The surface this binder covers is a stretch of beta strands and neighboring loops, where exposed hydrophobic side chains lie among many acidic ones. It belongs to a tail protein from metagenomes, possibly a single domain of it, and the binder is an 84-residue helical minibinder. All structures and outcomes here are computed, and none has been checked by experiment.

Target sequence: MSPYSRETTKSIAAENTFSDKMKLHGKFVFRLRGTWSATVVLQRSEDEGTTWDDVDSYAANTVLVGEEIERGIYYRFGVKTGGYTSGTVAGRLSQ

Starting binder: MSESDLSPRTLRAYRQIQQARQRKARTGDSDEHARAVLQILDGLSADDLDELIEFIKTTPLGRQYRFQVGIIARRKREKRAAEA

A model of the two together, with the target as the first chain:
Amino acid sequence: MSPYSRETTKSIAAENTFSDKMKLHGKFVFRLRGTWSATVVLQRSEDEGTTWDDVDSYAANTVLVGEEIERGIYYRFGVKTGGYTSGTVAGRLSQ
Amino acid sequence: MSESDLSPRTLRAYRQIQQARQRKARTGDSDEHARAVLQILDGLSADDLDELIEFIKTTPLGRQYRFQVGIIARRKREKRAAEA
Repeated sequence: MSPYSRETTKSIAAENTFSDKMKLHGKFVFRLRGTWSATVVLQRSEDEGTTWDDVDSYAANTVLVGEEIERGIYYRFGVKTGGYTSGTVAGRLSQ
Repeated sequence: MSESDLSPRTLRAYRQIQQARQRKARTGDSDEHARAVLQILDGLSADDLDELIEFIKTTPLGRQYRFQVGIIARRKREKRAAEA
């Protein structure tokens, strides 16, 4: 991890697999790459990772800019139980 | 979808969010902005929030607020179902 950037990454090739959580505020980038078939969820926590809300899901490679307006919020991404079919998802959250 | 397609409550909320964005641009106060936006969204029903998402999702507003709008709408539907 570069000392000048904040990011979390994960290569996902199985169900029930998630990135490390990342505390973020303001604008962020979420990116999915690779050749894969799965439902990837982006998740948000208001309780420091104890519980997670699904905020969106993706079935294909994507890049987006999101923005979190509240403080103390964590994000992660992953593939839930039942959500994986094949391939390897290369995912990245960054600020 | 255009502004003319919005219910009166949703249109009012959209305009209030735009006013909050103008204040943030002037003051730089991110904490006030978050409080103002969350208060506006709390005043909308789940149906109104779904309408708002559909209107803003292809605009810069959608990139900024759609996650929170979506979460609030889901929580309002869950609360209503639990009370039924």

Edits always refer to binder residues, and each design is built on and compared with the best so far, the incumbent.

The first edit is Q64V in helix 4, where the glutamine lies against target E67 and hydrogen-bonds to it. The variant is predicted to bind more strongly than the start, and it becomes the incumbent. Valine gives up the hydrogen bond but keeps the contact, so a compact nonpolar group against the glutamate's carbon chain seems to be worth more.

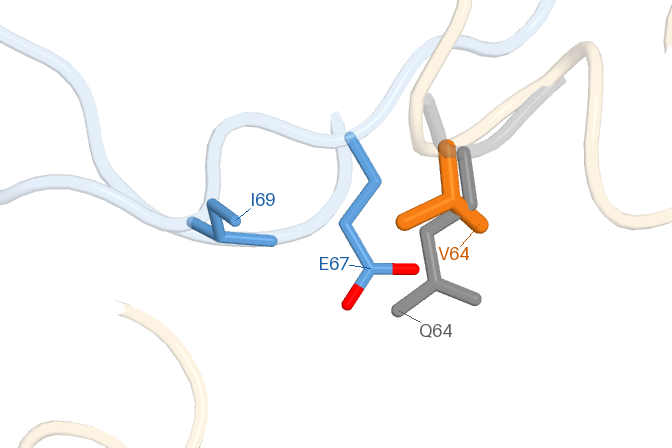
Q64V beside target E67 and I69, with the old side chain in gray, the new one in orange and target residues in blue. Dashes in these pictures mark polar contacts in a single prediction; a bond that most other predictions lack is treated as absent in the text.

Next is Y14F/L38D/V64I. Y14 in helix 1 has no lasting target contact, L38 in helix 2 rests on target E70, and V64 on target E67. Engineered into the incumbent, these edits are predicted to loosen binding greatly. No reliable binding arrangement emerges. An aspartate beside E70 could be repelled, though any of the edits may contribute.

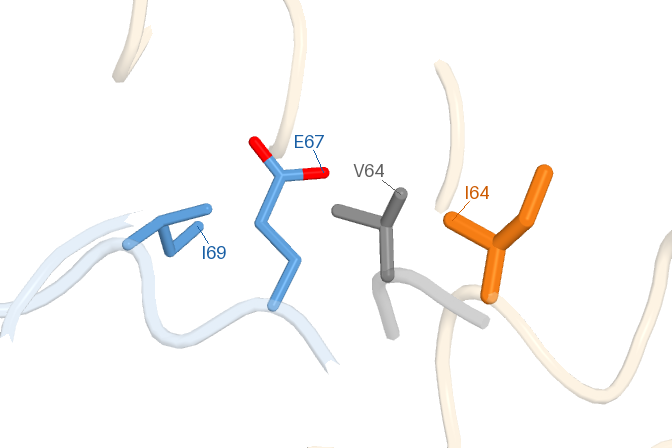
V64I with target E67 and I69.

Q68H/E78R changes two helix 4 residues: Q68 hydrogen-bonds to target E68, while E78 makes no regular contact. Here's what the pair does in the prediction: it lowers affinity. H68 hydrogen-bonds to target R44 and E68 and touches I69, while R78 only grazes target D53. Binder R74 loses its salt bridge to D53, and binder R75 ends up near the like-charged target R44, which may outweigh the histidine's gains.

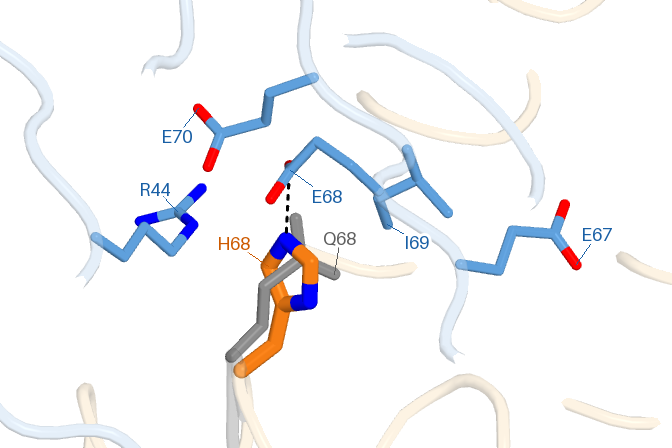
Q68H with target R44, E67, E68, I69 and E70.

L38D/V64M replaces the leucine on target E70 and the valine on target E67. This variant is expected to bind far more weakly than the incumbent. Again the binder finds no dependable placement. The recurrence of L38D strengthens the suspicion of charge repulsion, but both designs also alter position 64.

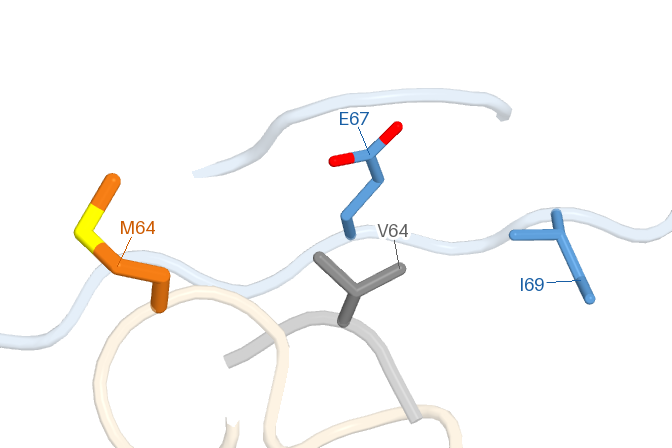
V64M, laid onto the earlier design's pose, with target E67 and I69.

In K24Y/Q68H/G70K, helix 1's K24 has a salt bridge to target E67, Q68 has its hydrogen bond to target E68, and G70 in helix 4 has no steady partner. The combination is predicted to tighten binding, and all three edits carry forward. Y24 makes no lasting contact, but H68 hydrogen-bonds to target R44, E68 and E70 and lies against R44 and I69. K70 pairs with target D56 and hydrogen-bonds to the V55 backbone, and binder S30 gains a hydrogen bond to target R71. A lysine suits this acidic strand, although its share of the gain is unknown.

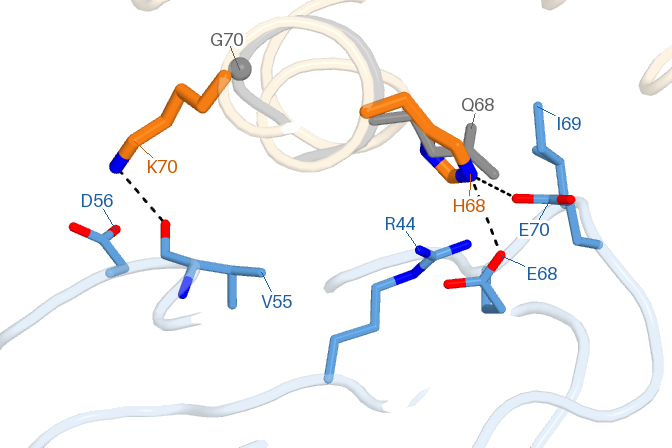
Q68H and G70K with target R44, V55, D56, E68, I69 and E70.

S30L/V64K/K70G alters helix 2's hydrogen bond to target R71, the valine on target E67, and the lysine reaching target V55 and D56. The modelled effect is a steep drop in affinity. The complex is too uncertain to read, and disturbing several separate contacts at once may simply be too much.

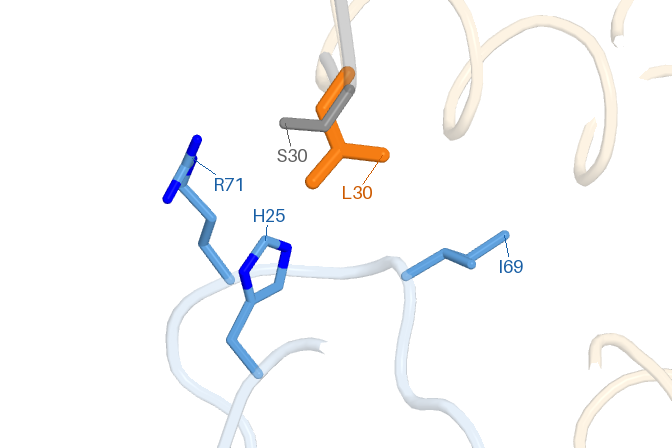
S30L with target H25, I69 and R71.

F67Y/K70R/I71V edits the middle of helix 4. F67 nestles among target F28, L42, V55 and Y75, K70 engages target V55 and D56, and I71 covers target D53 and V55. The variant is predicted to show much weaker binding. Y67 loses F28, R70 keeps the backbone hydrogen bond but not the salt bridge, and V71 loses V55. Binder H68 and R74 also shed contacts, suggesting that the helix sits less snugly.

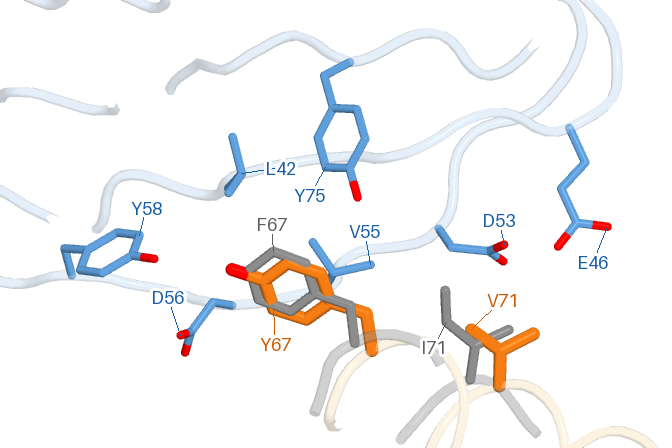
F67Y and I71V with target L42, E46, D53, V55, D56, Y58 and Y75.

I71A alone shortens the isoleucine covering target D53 and V55. Introduced into the incumbent, it is predicted to loosen binding sharply. Alanine reaches neither residue and only brushes target R44, so the isoleucine's nonpolar bulk probably fills space against these strands.

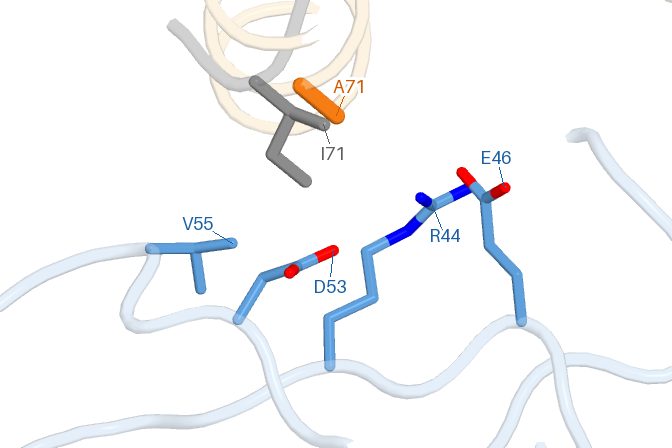
I71A with target R44, E46, D53 and V55.

Y14F/H33L/E54D lies mostly away from the interface: Y14 and helix 3's E54 have no steady target partners, and H33 in helix 2 only skims target I69. What it does to predicted affinity is lower it drastically. No trustworthy complex forms, and the old contacts don't explain why.

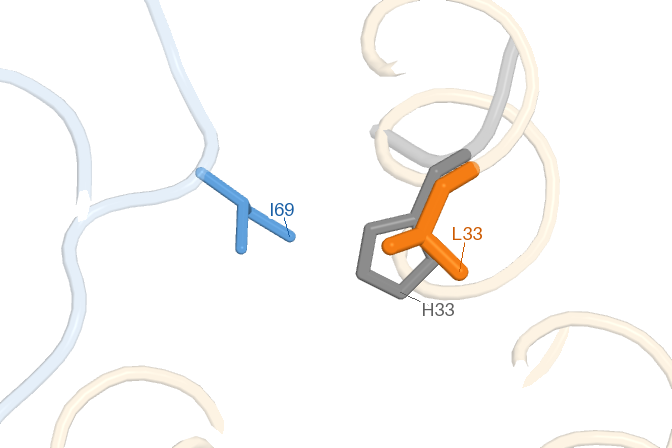
H33L beside target I69.

H68M/I72A replaces the histidine bonded to target R44, E68 and E70, plus a helix 4 isoleucine with no regular target contact. The variant is expected to bind more strongly, and it takes over as the incumbent. M68 lies against target I69 and E70, while A72 stays out of contact. Binder H33 now settles on target I69 and binder A34 on target E70, though binder K70 loses its salt bridge. A closer nonpolar fit around this loop may more than repay the lost polar bonds.

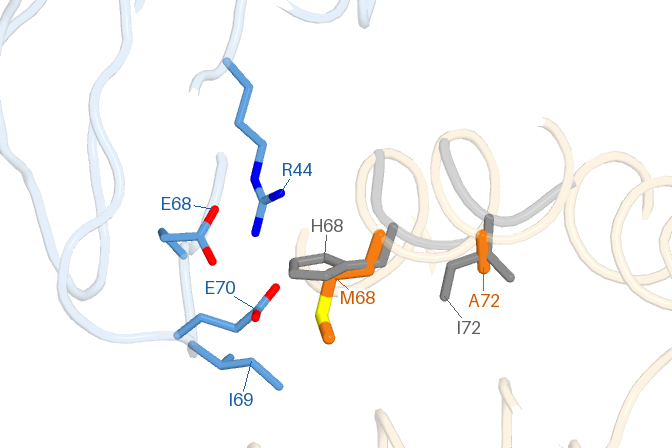
H68M and I72A with target R44, E68, I69 and E70.

F67M replaces the ring that now contacts target L42, V55, D56 and Y75. On its own, this edit is predicted to weaken binding greatly. Methionine touches target F28, V55 and Y75 but misses L42, and new salt bridges from binder R66 and K70 to target D56 fail to compensate. A flexible chain probably fills this hydrophobic patch less well than a flat ring.

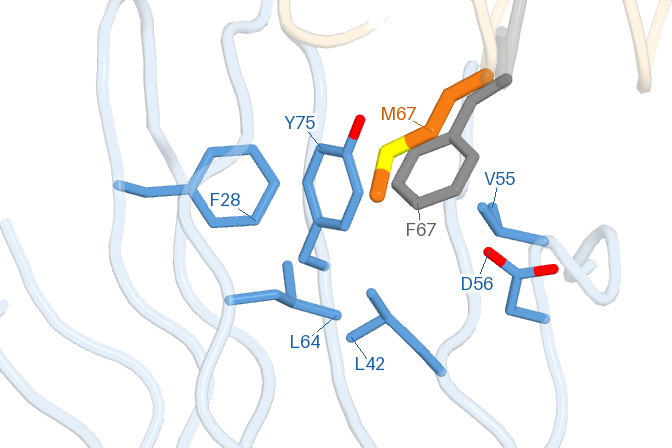
F67M with target F28, L42, V55, D56, L64 and Y75.

A34K/L38Q/I71L changes helix 2's alanine on target I69 and E70, the leucine on target E70, and the isoleucine on target R44, D53 and V55. Here the computed result is far lower affinity. The binder's position is left unresolved. Lysine may crowd the loop, glutamine is more polar, and leucine branches differently, but these effects can't be separated.

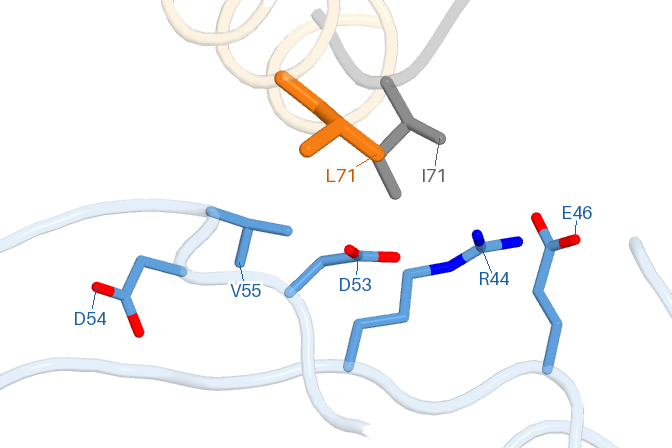
I71L with target R44, E46, D53, D54 and V55.

M68Q restores the original residue in place of the methionine on target I69 and E70. The variant is predicted to show much weaker binding than the incumbent. Glutamine hydrogen-bonds to target E68 and still touches I69, but loses E70. Binder R63 also loses its backbone hydrogen bond with target E67, and binder I71 slips off target D53. Despite some contacts gained elsewhere, methionine seems to seat the helix better.

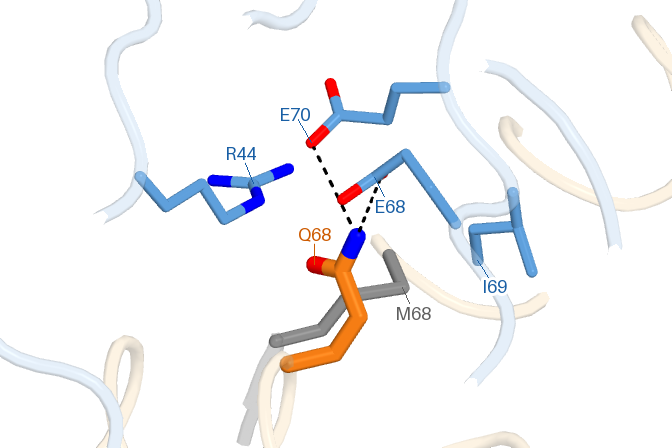
M68Q with target R44, E68, I69 and E70.

F67L/I71V shrinks both the ring on target L42, V55, D56 and Y75 and the isoleucine on target R44, D53 and V55. Built into the incumbent, the pair is expected to loosen binding severely. L67 retains only L42 and V55, and V71 only V55. Binder R66 and K70 again pair with target D56, apparently a poor substitute for the lost nonpolar coverage.

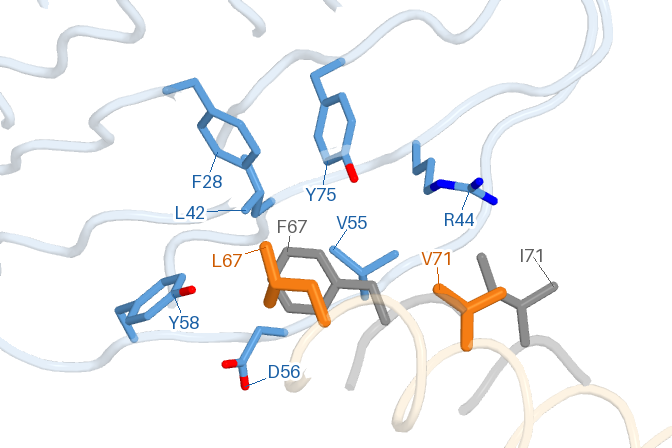
F67L and I71V with target F28, L42, R44, V55, D56, Y58 and Y75.

V64Q reverts the valine resting on target E67. Here's the predicted effect: affinity falls. The hydrogen bond to E67 returns, while binder R63 comes close to the like-charged target K27. As in the first design, valine seems the better fit despite offering no side-chain hydrogen bond.

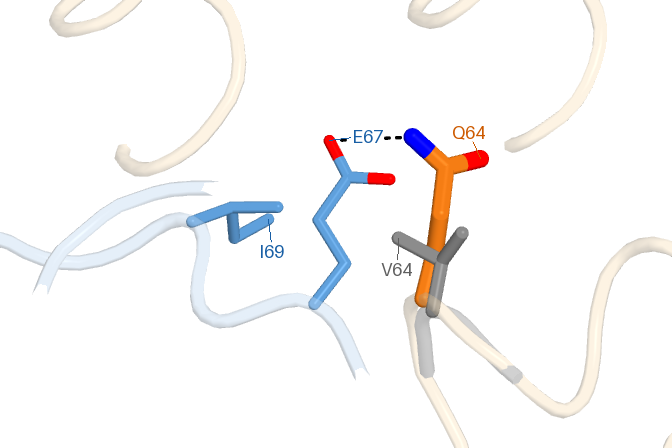
V64Q with target E67 and I69.

F67Y/R75Q changes the ring on target L42, V55, D56 and Y75, and helix 4's arginine, which forms salt bridges with target E46 and D53. The variant is expected to bind more weakly than the incumbent. Y67 keeps the ring's contacts and adds a hydrogen bond to D56, whereas Q75 hardly reaches E46. The lost salt bridges are the likelier cause, although a cost from tyrosine can't be excluded.

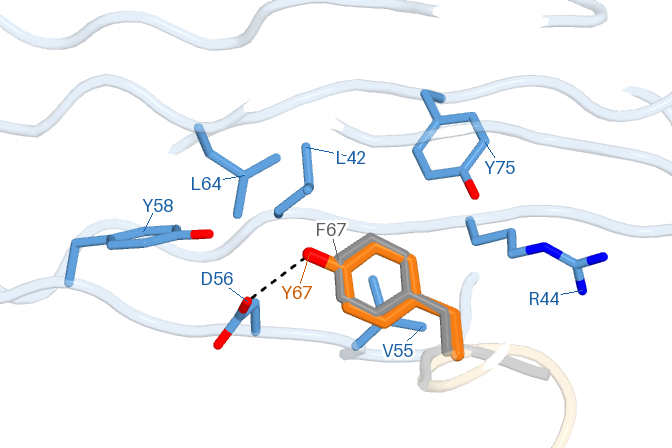
F67Y with target L42, R44, V55, D56, Y58, L64 and Y75.

The best design overall is the one produced by H68M/I72A. It differs from the start by K24Y/Q64V/Q68M/G70K/I72A, has a confidently modelled interface, and is predicted to bind far more strongly.

Final binder: MSESDLSPRTLRAYRQIQQARQRYARTGDSDEHARAVLQILDGLSADDLDELIEFIKTTPLGRVYRFMVKIAARRKREKRAAEA

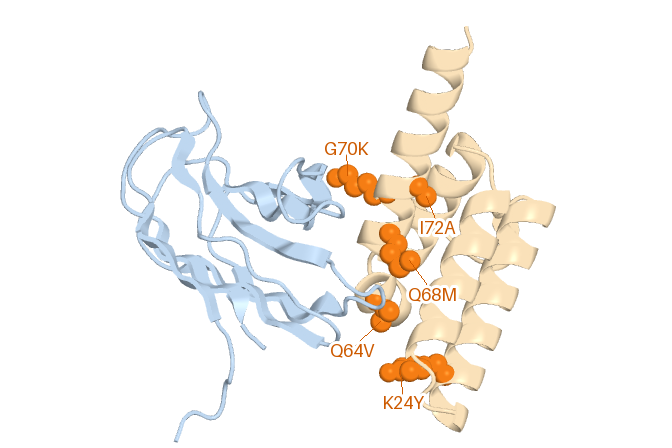
The whole final complex, with the target in pale blue, the binder in pale orange and side chains that differ from the start as orange spheres.

For this target, the predictions favor a nonpolar core along binder helix 4. That means phenylalanine at 67 against target L42, V55 and Y75, isoleucine at 71 across target R44, D53 and V55, methionine at 68 on target I69 and E70, and valine at 64 on target E67. Single edits support each of these choices.

Around that core, with less direct evidence, they favor positive side chains toward the acidic strands: binder K70 at the target V55 backbone, and binder R74 and R75 at target D53, with R75 also reaching E46. On helix 2, the best design keeps nonpolar A34, V37 and L38 against target I69 and E70, and D31 paired with target R71.

The predictions argue against smaller or nonaromatic replacements at binder 67, a shorter side chain at 71, glutamine at 64 or 68 and, more tentatively, an acid at 38 or a neutral residue at 75. Even on this acidic surface, extra hydrogen bonds and salt bridges are not predicted to make up for a poorer nonpolar fit.